Nanobody variants against ribosomal-protein-alanine N-acetyltransferase

The target is ribosomal-protein-alanine N-acetyltransferase: MLTLNFTEFPVLTTERLMLREHALTDAPALFKMRINEDVMRYIHRERPKTIGDIETFITAFNEGFKQGQHLAWVIALKENPDIMIGSIGYWRTNFENHRAEIGYMLHPAYWRQGIVSEALKATIDFGFKEMKLHSIQANVSPVNNASKEILLKHGFVKEAYFKEDHYFNGEFLDSEVFGLLTPNH

Starting nanobody, numbered sequentially along the chain: EVQLVESGGGVVQPGGSLRLSCAASGFTFSRQVMYWYRQAAGIERELIASIHSDGSTHYVDSVKGRFTISRDNSENTMYLQMNSLRAEDTGLYYCAKFKSLKDLGLFYDVSSYLVWGQGTLVTVSS

Folding the sequences together gives this model.
């Protein structure tokens, strides 16, 4: 069984980005993204009702990181590191099987600039090298072509299609599962 | 069995003070983030304050400077000291904790994440 045992939050930097821990000051930006129709179009989950819901989430999520449960980053530009523009990371973990599910979202003002791809490259590398994951999973809506193209570009392979496996807002929705194996056989 | 029991509510004049308690059992209290929420009539429960396992605290703006959250791990009890009470502080006050810190990335409705006490009523007469 894998264990996350980071004594400090593992901040990552890329050409343009700082990937950092969630802070309570991120709650307004995160709330706005989680109620935004375009951001949430393919994220079929309940919306937060108040900024307080997000504050509660951030406090619990950061405690869960300290206890080795998960690891996820705020996406920020290096030039404005205190301003959250998205998130990326390992939201569901199965450390018994050396595996985690990656997920991401980005503020619409920053779409189509290669930011998700840049963040994904860094977090995949960290997942295999530092977290010692054997495989990474991504679950996507079949109609989310932009996300699927990004996953394929990074070497993910479609592994499953589930018919009507998700119920949300009175509809039964399909899902696709993508997988990526560690390059370190 | 996890149990959270609030006490200390009552009727108080504006400007007055109350101290709420949350007695906890059935889990390792010292390792938990603990929360105070309140619910006014006809409104969703709202976060007021939290206290982490390391003792660090967070307050929403509407209560910052007036309310103090604290914990006594030897007594498995969390407190909320409420000073300078206002009419808008009237409501049912709940303590809460997360059922589990595992898989929190599945953001659901707050009530499906949290274990709640029964609540204690605070009435600030205007």
């Amino acid at each position: 069984m894998l264990t996350l045992n980071f004594t400090e939050f593992p901040v990552l930097t890329t050409e343009r980005l700082m990937l950092r821990e969630h802070a309570l000051t991120d709650a307004p930006a995160l709330f706005k993204m989680r109620i935004n129709e375009d951001v949430m179009r393919y994220i079929h989950r309940e919306r937060p009702k108040t900024i307080g819901d997000i504050e509660t989430f951030i406090t619990a999520f950061n405690e869960g990181f300290k206890q080795g449960q998960h690891l996820a980053w705020v996406i920020a530009l290096k030039e404005n590191p205190d301003i959250m523009i998205g998130s990326i990371g390992y939201w569901r973990t199965n450390f018994e099987n050396h595996r985690a599910e990656i997920g991401y979202m980005l503020h619409p003002a920053y779409w189509r600039q290669g930011i998700v791809s840049e963040a994904l490259k860094a977090t995949i590398d960290f997942g295999f090298k530092e977290m010692k994951l054997h495989s990474i999973q991504a679950n996507v809506s079949p109609v989310n072509n932009a996300s699927k193209e990004i996953l394929l570009k990074h070497g993910f392979v479609k592994e499953a299609y589930f018919k009507e496996d998700h119920y949300f807002n009175g509809e039964f929705l399909d899902s696709e599962v993508f997988g990526l194996l560690t390059p370190n056989h | 069995e996890v149990q959270l029991v609030e006490s200390g509510g009552g009727v108080v004049q504006p400007g007055g003070s109350l101290r709420l308690s949350c007695a906890a059992s059935g889990f390792t209290f010292s390792r938990q983030v603990m929360y105070w929420y309140r619910q006014a009539a006809g409104i969703e429960r709202e976060l007021i304050a939290s206290i982490h396992s390391d003792g660090s605290t967070h307050y929403v703006d509407s209560v910052k400077g007036r309310f103090t959250i604290s914990r006594d791990n030897s007594e498995n009890t969390m407190y909320l000291q409420m000073n300078s009470l206002r009419a808008e502080d009237t409501g049912l006050y709940y303590c809460a904790k997360f059922k589990s810190l595992k898989d929190l990335g599945l953001f659901y409705d707050v009530s499906s994440y949290l274990v709640w006490g029964q609540g204690t009523l605070v009435t600030v007469s205007s």

All structures and binding outcomes here are computed predictions, not measurements.

Q: What does D109F do in the nanobody's CDR3?

A: Predicted affinity holds level, so the start remains the reference, the best design so far. Asp109 lies against the target's like-charged Glu46, whereas Phe109 rests on target Pro48. Easing the repulsion this way apparently brings little.

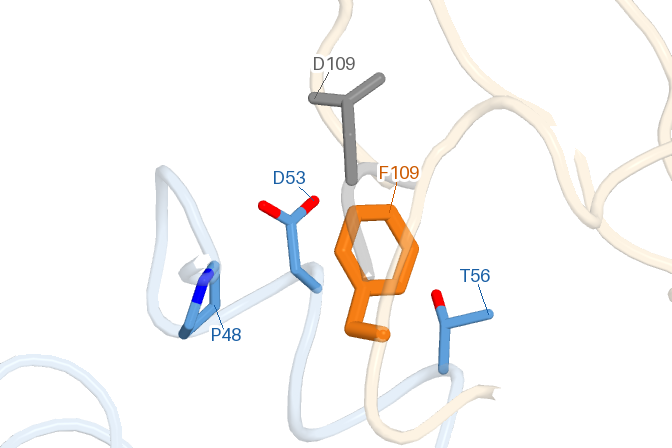
D109F near target Pro48, Asp53 and Thr56, with binders overlaid, the old side chain gray, the new orange and target residues blue. Each close-up shows one of several predicted models, with close polar atoms joined by dashes; the text counts only contacts that most of the models share.

Q: What about F98M+L101H+F107L, all in CDR3?

A: The modelled interface deteriorates sharply, leaving no reliable binding geometry. In the reference, Phe98 and Leu101 cover the target helix around Ala60, while Phe107 makes only glancing contact. Polar histidine may suit that helix poorly, but its effect is not isolated.

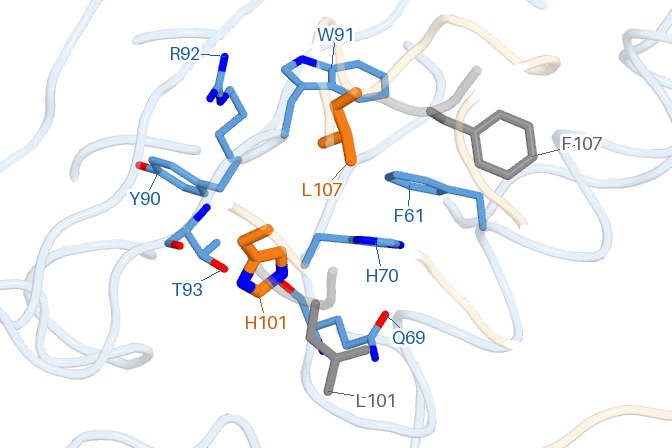
L101H and F107L, overlaid near target Phe61, His70 and Trp91.

Q: How does Y35M+K102R+L104R fare?

A: Predicted affinity falls steeply, and the nanobody's placement becomes uncertain. Tyr35 normally hydrogen-bonds to target Thr59, Lys102 grazes target Gln69, and Leu104 lies on target Ala60 and Phe61. Losing the hydroxyl and charging a nonpolar contact could both hurt.

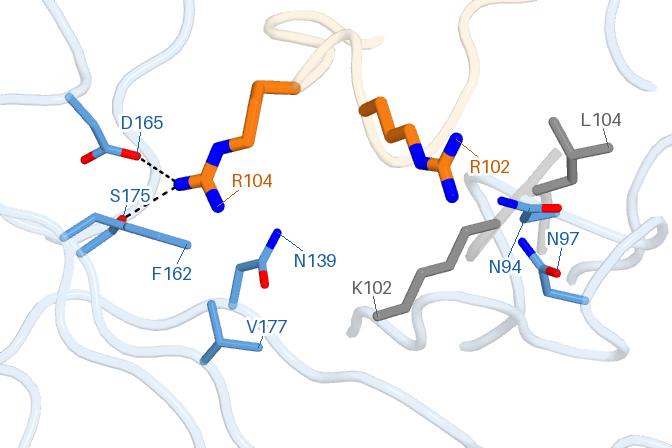
L104R and K102R, overlaid near target Asn94, Phe162 and Asp165.

Q: And Y35Q alone, in CDR1?

A: It is predicted to destabilize the complex greatly, and no dependable pose emerges. Glutamine can form hydrogen bonds, but probably cannot match a ring that lies on target Thr56 while presenting a hydroxyl to Thr59.

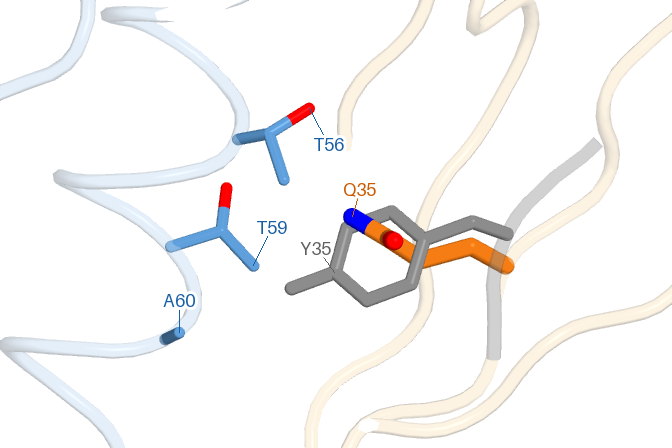
Y35Q beside target Thr56, Thr59 and Ala60.

Q: What comes of H58Y+S111R?

A: The modelled interface improves, and this mutant becomes the reference. Ser111 has no steady partner, but Arg111 forms a salt bridge with target Asp53. In CDR2, Tyr58 keeps histidine's contacts with target Leu24 and Glu55 and adds packing on the latter. The charge pair plausibly helps, though neither replacement is tested alone.

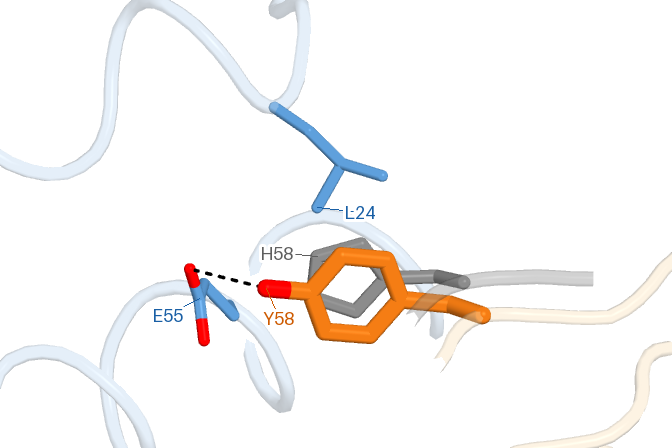
H58Y beside target Leu24 and Glu55.

Q: What does Y108T do in CDR3?

A: Predicted affinity rises, and the replacement is kept. Threonine gives up tyrosine's contacts with target Arg45, Trp91 and Arg92, retaining the backbone hydrogen bond to Arg34. Meanwhile, binder Leu106 trades target Phe61 and Ser87 for Gly103, Tyr104 and Met105, suggesting that a smaller neighbor lets the loop settle differently.

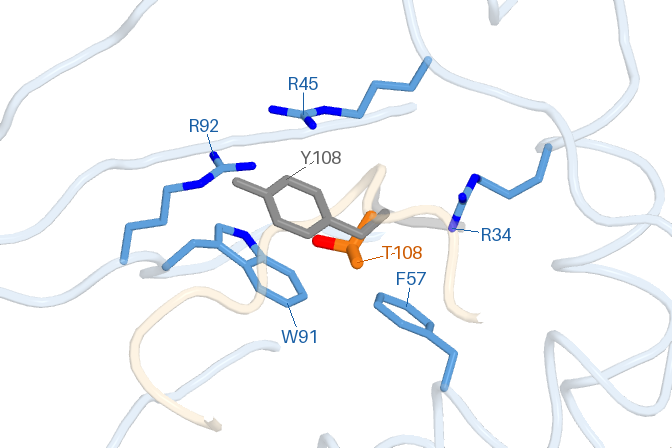
Y108T among target Arg34, Arg45, Trp91 and Arg92.

Q: How does L101K+V110P compare?

A: The modelled interface deteriorates severely, with no trustworthy pose. Leu101 normally rests against target Ala60, Glu63 and Gly64, and Val110 against target Asp53, Thr56 and Phe57. Lysine may disrupt that packing, and proline may distort the loop.

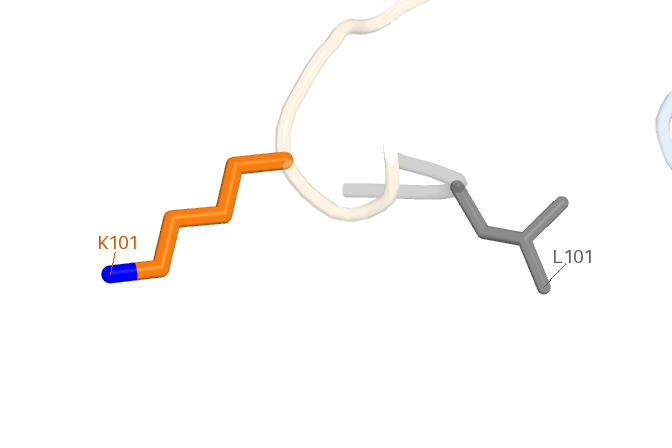
L101K overlaid, with no target residue close enough to draw.

Q: What happens with L104K+L106D+T108S?

A: Predicted affinity falls a long way, and the pose shifts. Lys104 loses leucine's hold around target Phe61. Asp106 exchanges packing around target Trp91 and Met105 for salt bridges to Arg34 and Arg45, while Ser108 still bonds to target Arg34. The charge pairs seem poor compensation for lost nonpolar contact.

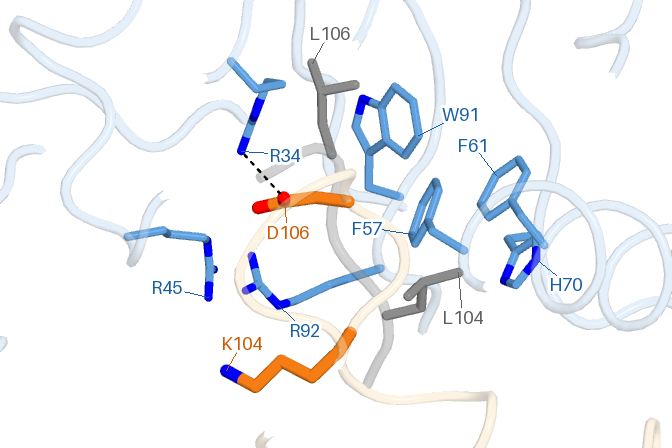
L106D and L104K near target Arg34, Arg45, Phe57 and Phe61.

Q: Does R31K matter in CDR1?

A: Predicted affinity is essentially unchanged, and the reference stays. Both residues bond to target Gln67 through their backbone, which probably explains the tolerance.

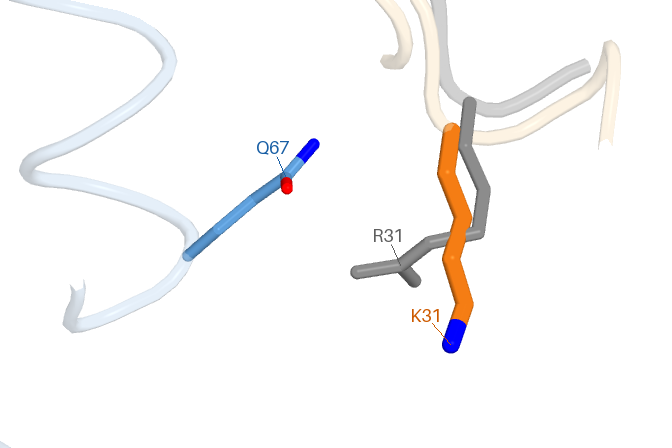
R31K beside target Gln67.

Q: What is the effect of G105R+L106Y?

A: The pair is predicted to destabilize the complex. Tyr106 makes broader contact than leucine, including hydrogen bonds to target His22 and Ser87. However, where Gly105 only brushes the surface, Arg105 brings positive charge near target Arg45 and Arg92. Repulsion may outweigh any gain.

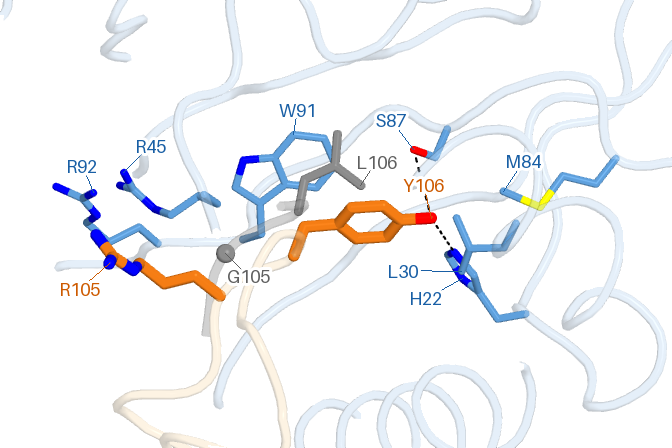
L106Y and G105R near target His22, Arg45, Ser87 and Arg92.

Q: How does Y35S turn out?

A: The modelled interface deteriorates. Serine keeps none of tyrosine's contacts with target Thr56 and Thr59, presumably because its hydroxyl cannot reach that far.

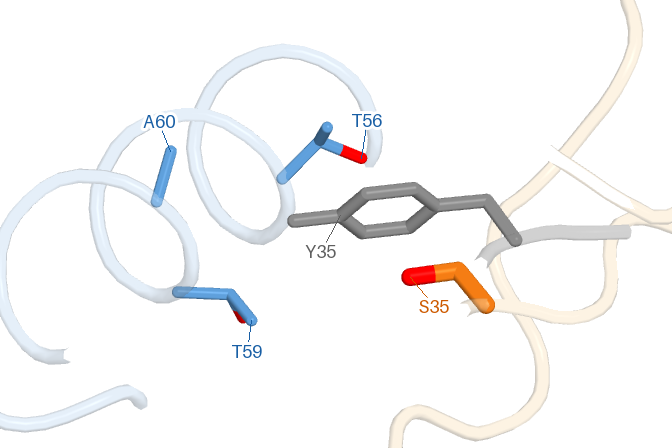
Y35S near target Thr56, Thr59 and Ala60.

Q: And S53G+F107T?

A: Predicted affinity falls. Gly53 lacks serine's hydrogen bond to target Glu63. Phe107 in the reference nestles among target Arg34, Met40, Ile43 and Met105, a largely nonpolar patch that threonine seems too small to fill. Either loss could be responsible.

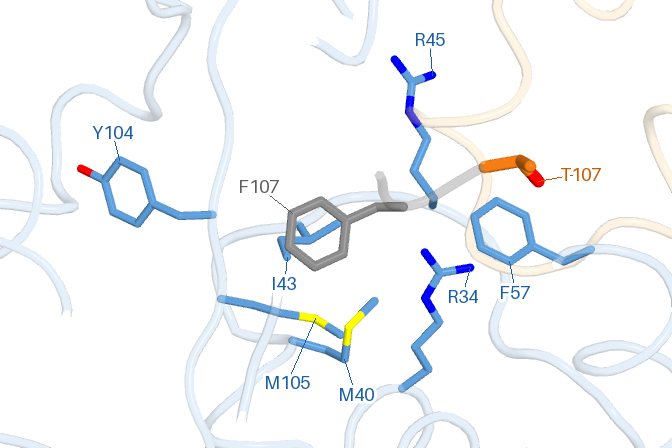
F107T near target Arg34, Met40, Ile43 and Met105.

Q: What does Y58H+F98L+Y113E bring?

A: This mutant is predicted to stabilize the complex and becomes the reference. The restored His58 touches target Leu24 but loses Glu55, and Leu98 covers target Ala60 as phenylalanine does. Binder position 113 has no steady partner either way. Binder Ser53 gains a backbone hydrogen bond to target Glu63, but the contacts do not clearly explain the improvement.

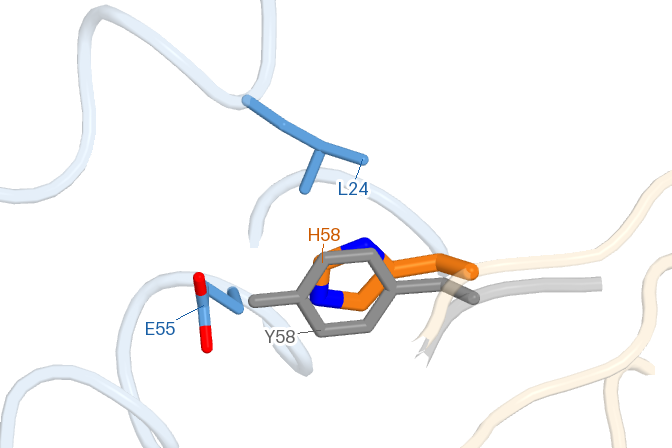
Y58H beside target Leu24 and Glu55.

Q: What about L98F+E113N?

A: The modelled interface is about as good as before, so the reference stands. Phe98 keeps target Ala60 and adds Thr56, while Asn113, like glutamate, makes no lasting contact. Either hydrophobic residue appears acceptable at binder position 98.

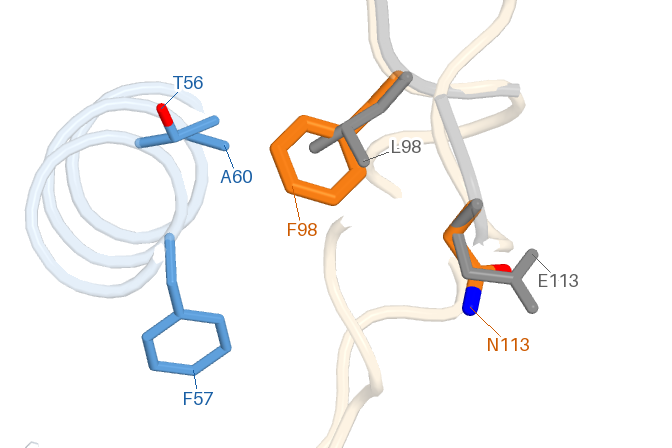
L98F and E113N, with target Thr56, Phe57 and Ala60.

Q: How does L104Q+F107H fare?

A: Predicted affinity falls. Gln104 leaves target Ala60 and Phe61 for His70, and His107 retains target Ile43 and Met105 but loses Met40. Greater polarity plausibly suits these hydrophobic surfaces less well.

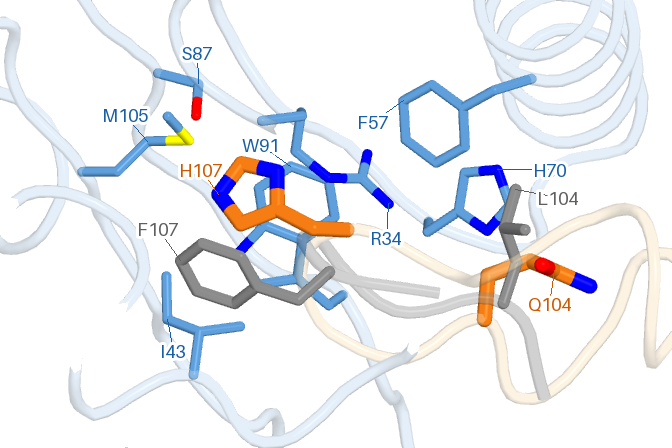
F107H and L104Q near target Ile43, His70 and Met105.

Q: What follows from R31K+L101S+D109F?

A: The modelled interface deteriorates. Ser101 swaps leucine's packing against target Ala60 and Glu63 for a hydrogen bond to Gln69. Lys31 touches target Gln67 without arginine's hydrogen bonds, and Phe109 adds contact with target Pro48 and Asp53. L101S is the likeliest cause, since the other replacements are individually neutral in earlier references.

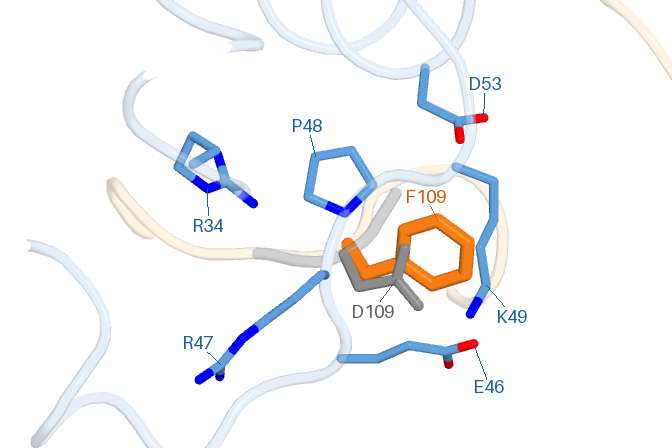
D109F near target Glu46, Pro48 and Asp53.

Q: What does R31N do?

A: Predicted affinity holds steady, and Arg31 stays. Asparagine loses the side-chain hydrogen bond to target Gln67 but keeps the backbone one, which appears sufficient.

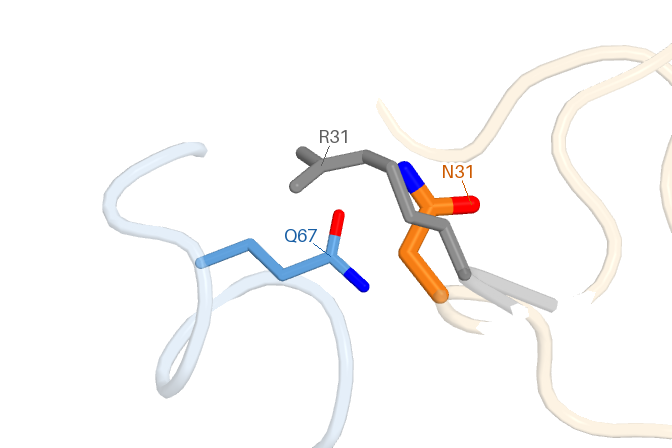
R31N beside target Gln67.

Q: How does Y35T+R111D compare?

A: It is predicted to destabilize the complex markedly. Thr35 loses tyrosine's contacts with target Thr56, Thr59 and Ala60. Asp111 loses arginine's packing against target Lys49 and its salt bridge to Asp53. Both losses probably contribute.

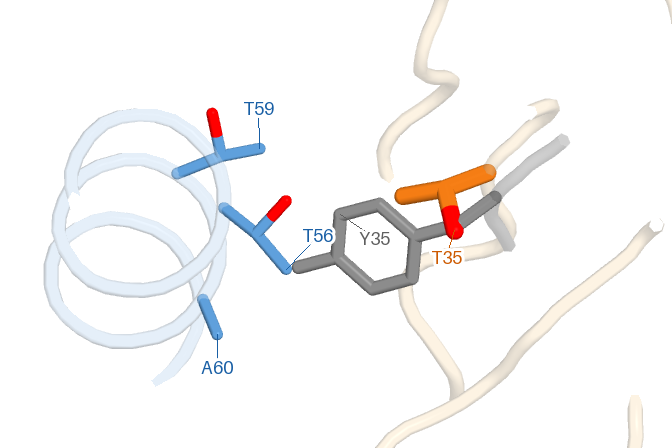
Y35T near target Thr56, Thr59 and Ala60.

The best design overall carries F98L+Y108T+S111R+Y113E, with a confidently modelled interface and predicted affinity far above the start. Its sequence is: EVQLVESGGGVVQPGGSLRLSCAASGFTFSRQVMYWYRQAAGIERELIASIHSDGSTHYVDSVKGRFTISRDNSENTMYLQMNSLRAEDTGLYYCAKLKSLKDLGLFTDVRSELVWGQGTLVTVSS

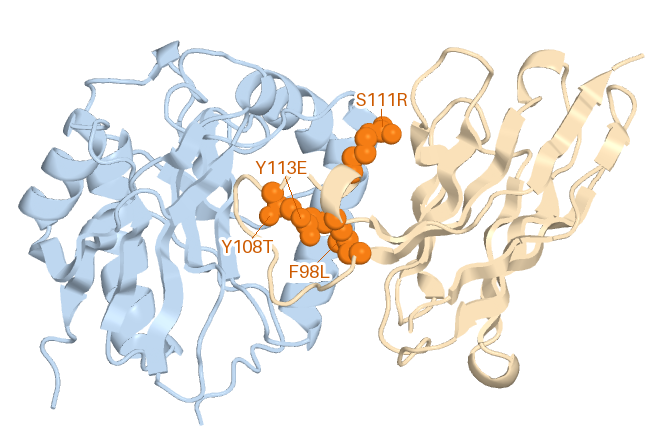
The final complex, with the target pale blue, the binder pale orange and side chains that differ from the start as orange spheres.

The predictions favor a binder that covers the target helix from Gly52 to Gln67. On the binder, that means tyrosine at 35 for reach and hydrogen bonding, leucines at 101 and 104, and leucine or phenylalanine at 98. Polar partners complete the fit, with Ser53 facing target Glu63 and Arg111 facing target Asp53.

Beside that helix, the models prefer hydrophobic Leu106 and Phe107 against the patch around target Met105, with a small threonine rather than tyrosine at binder position 108. Binder positions 31, 109 and 113 appear more tolerant. The predictions argue against shortening binder residue 35, putting polar or charged side chains at the hydrophobic CDR3 contacts, and bringing positive charge close to target Arg45 and Arg92.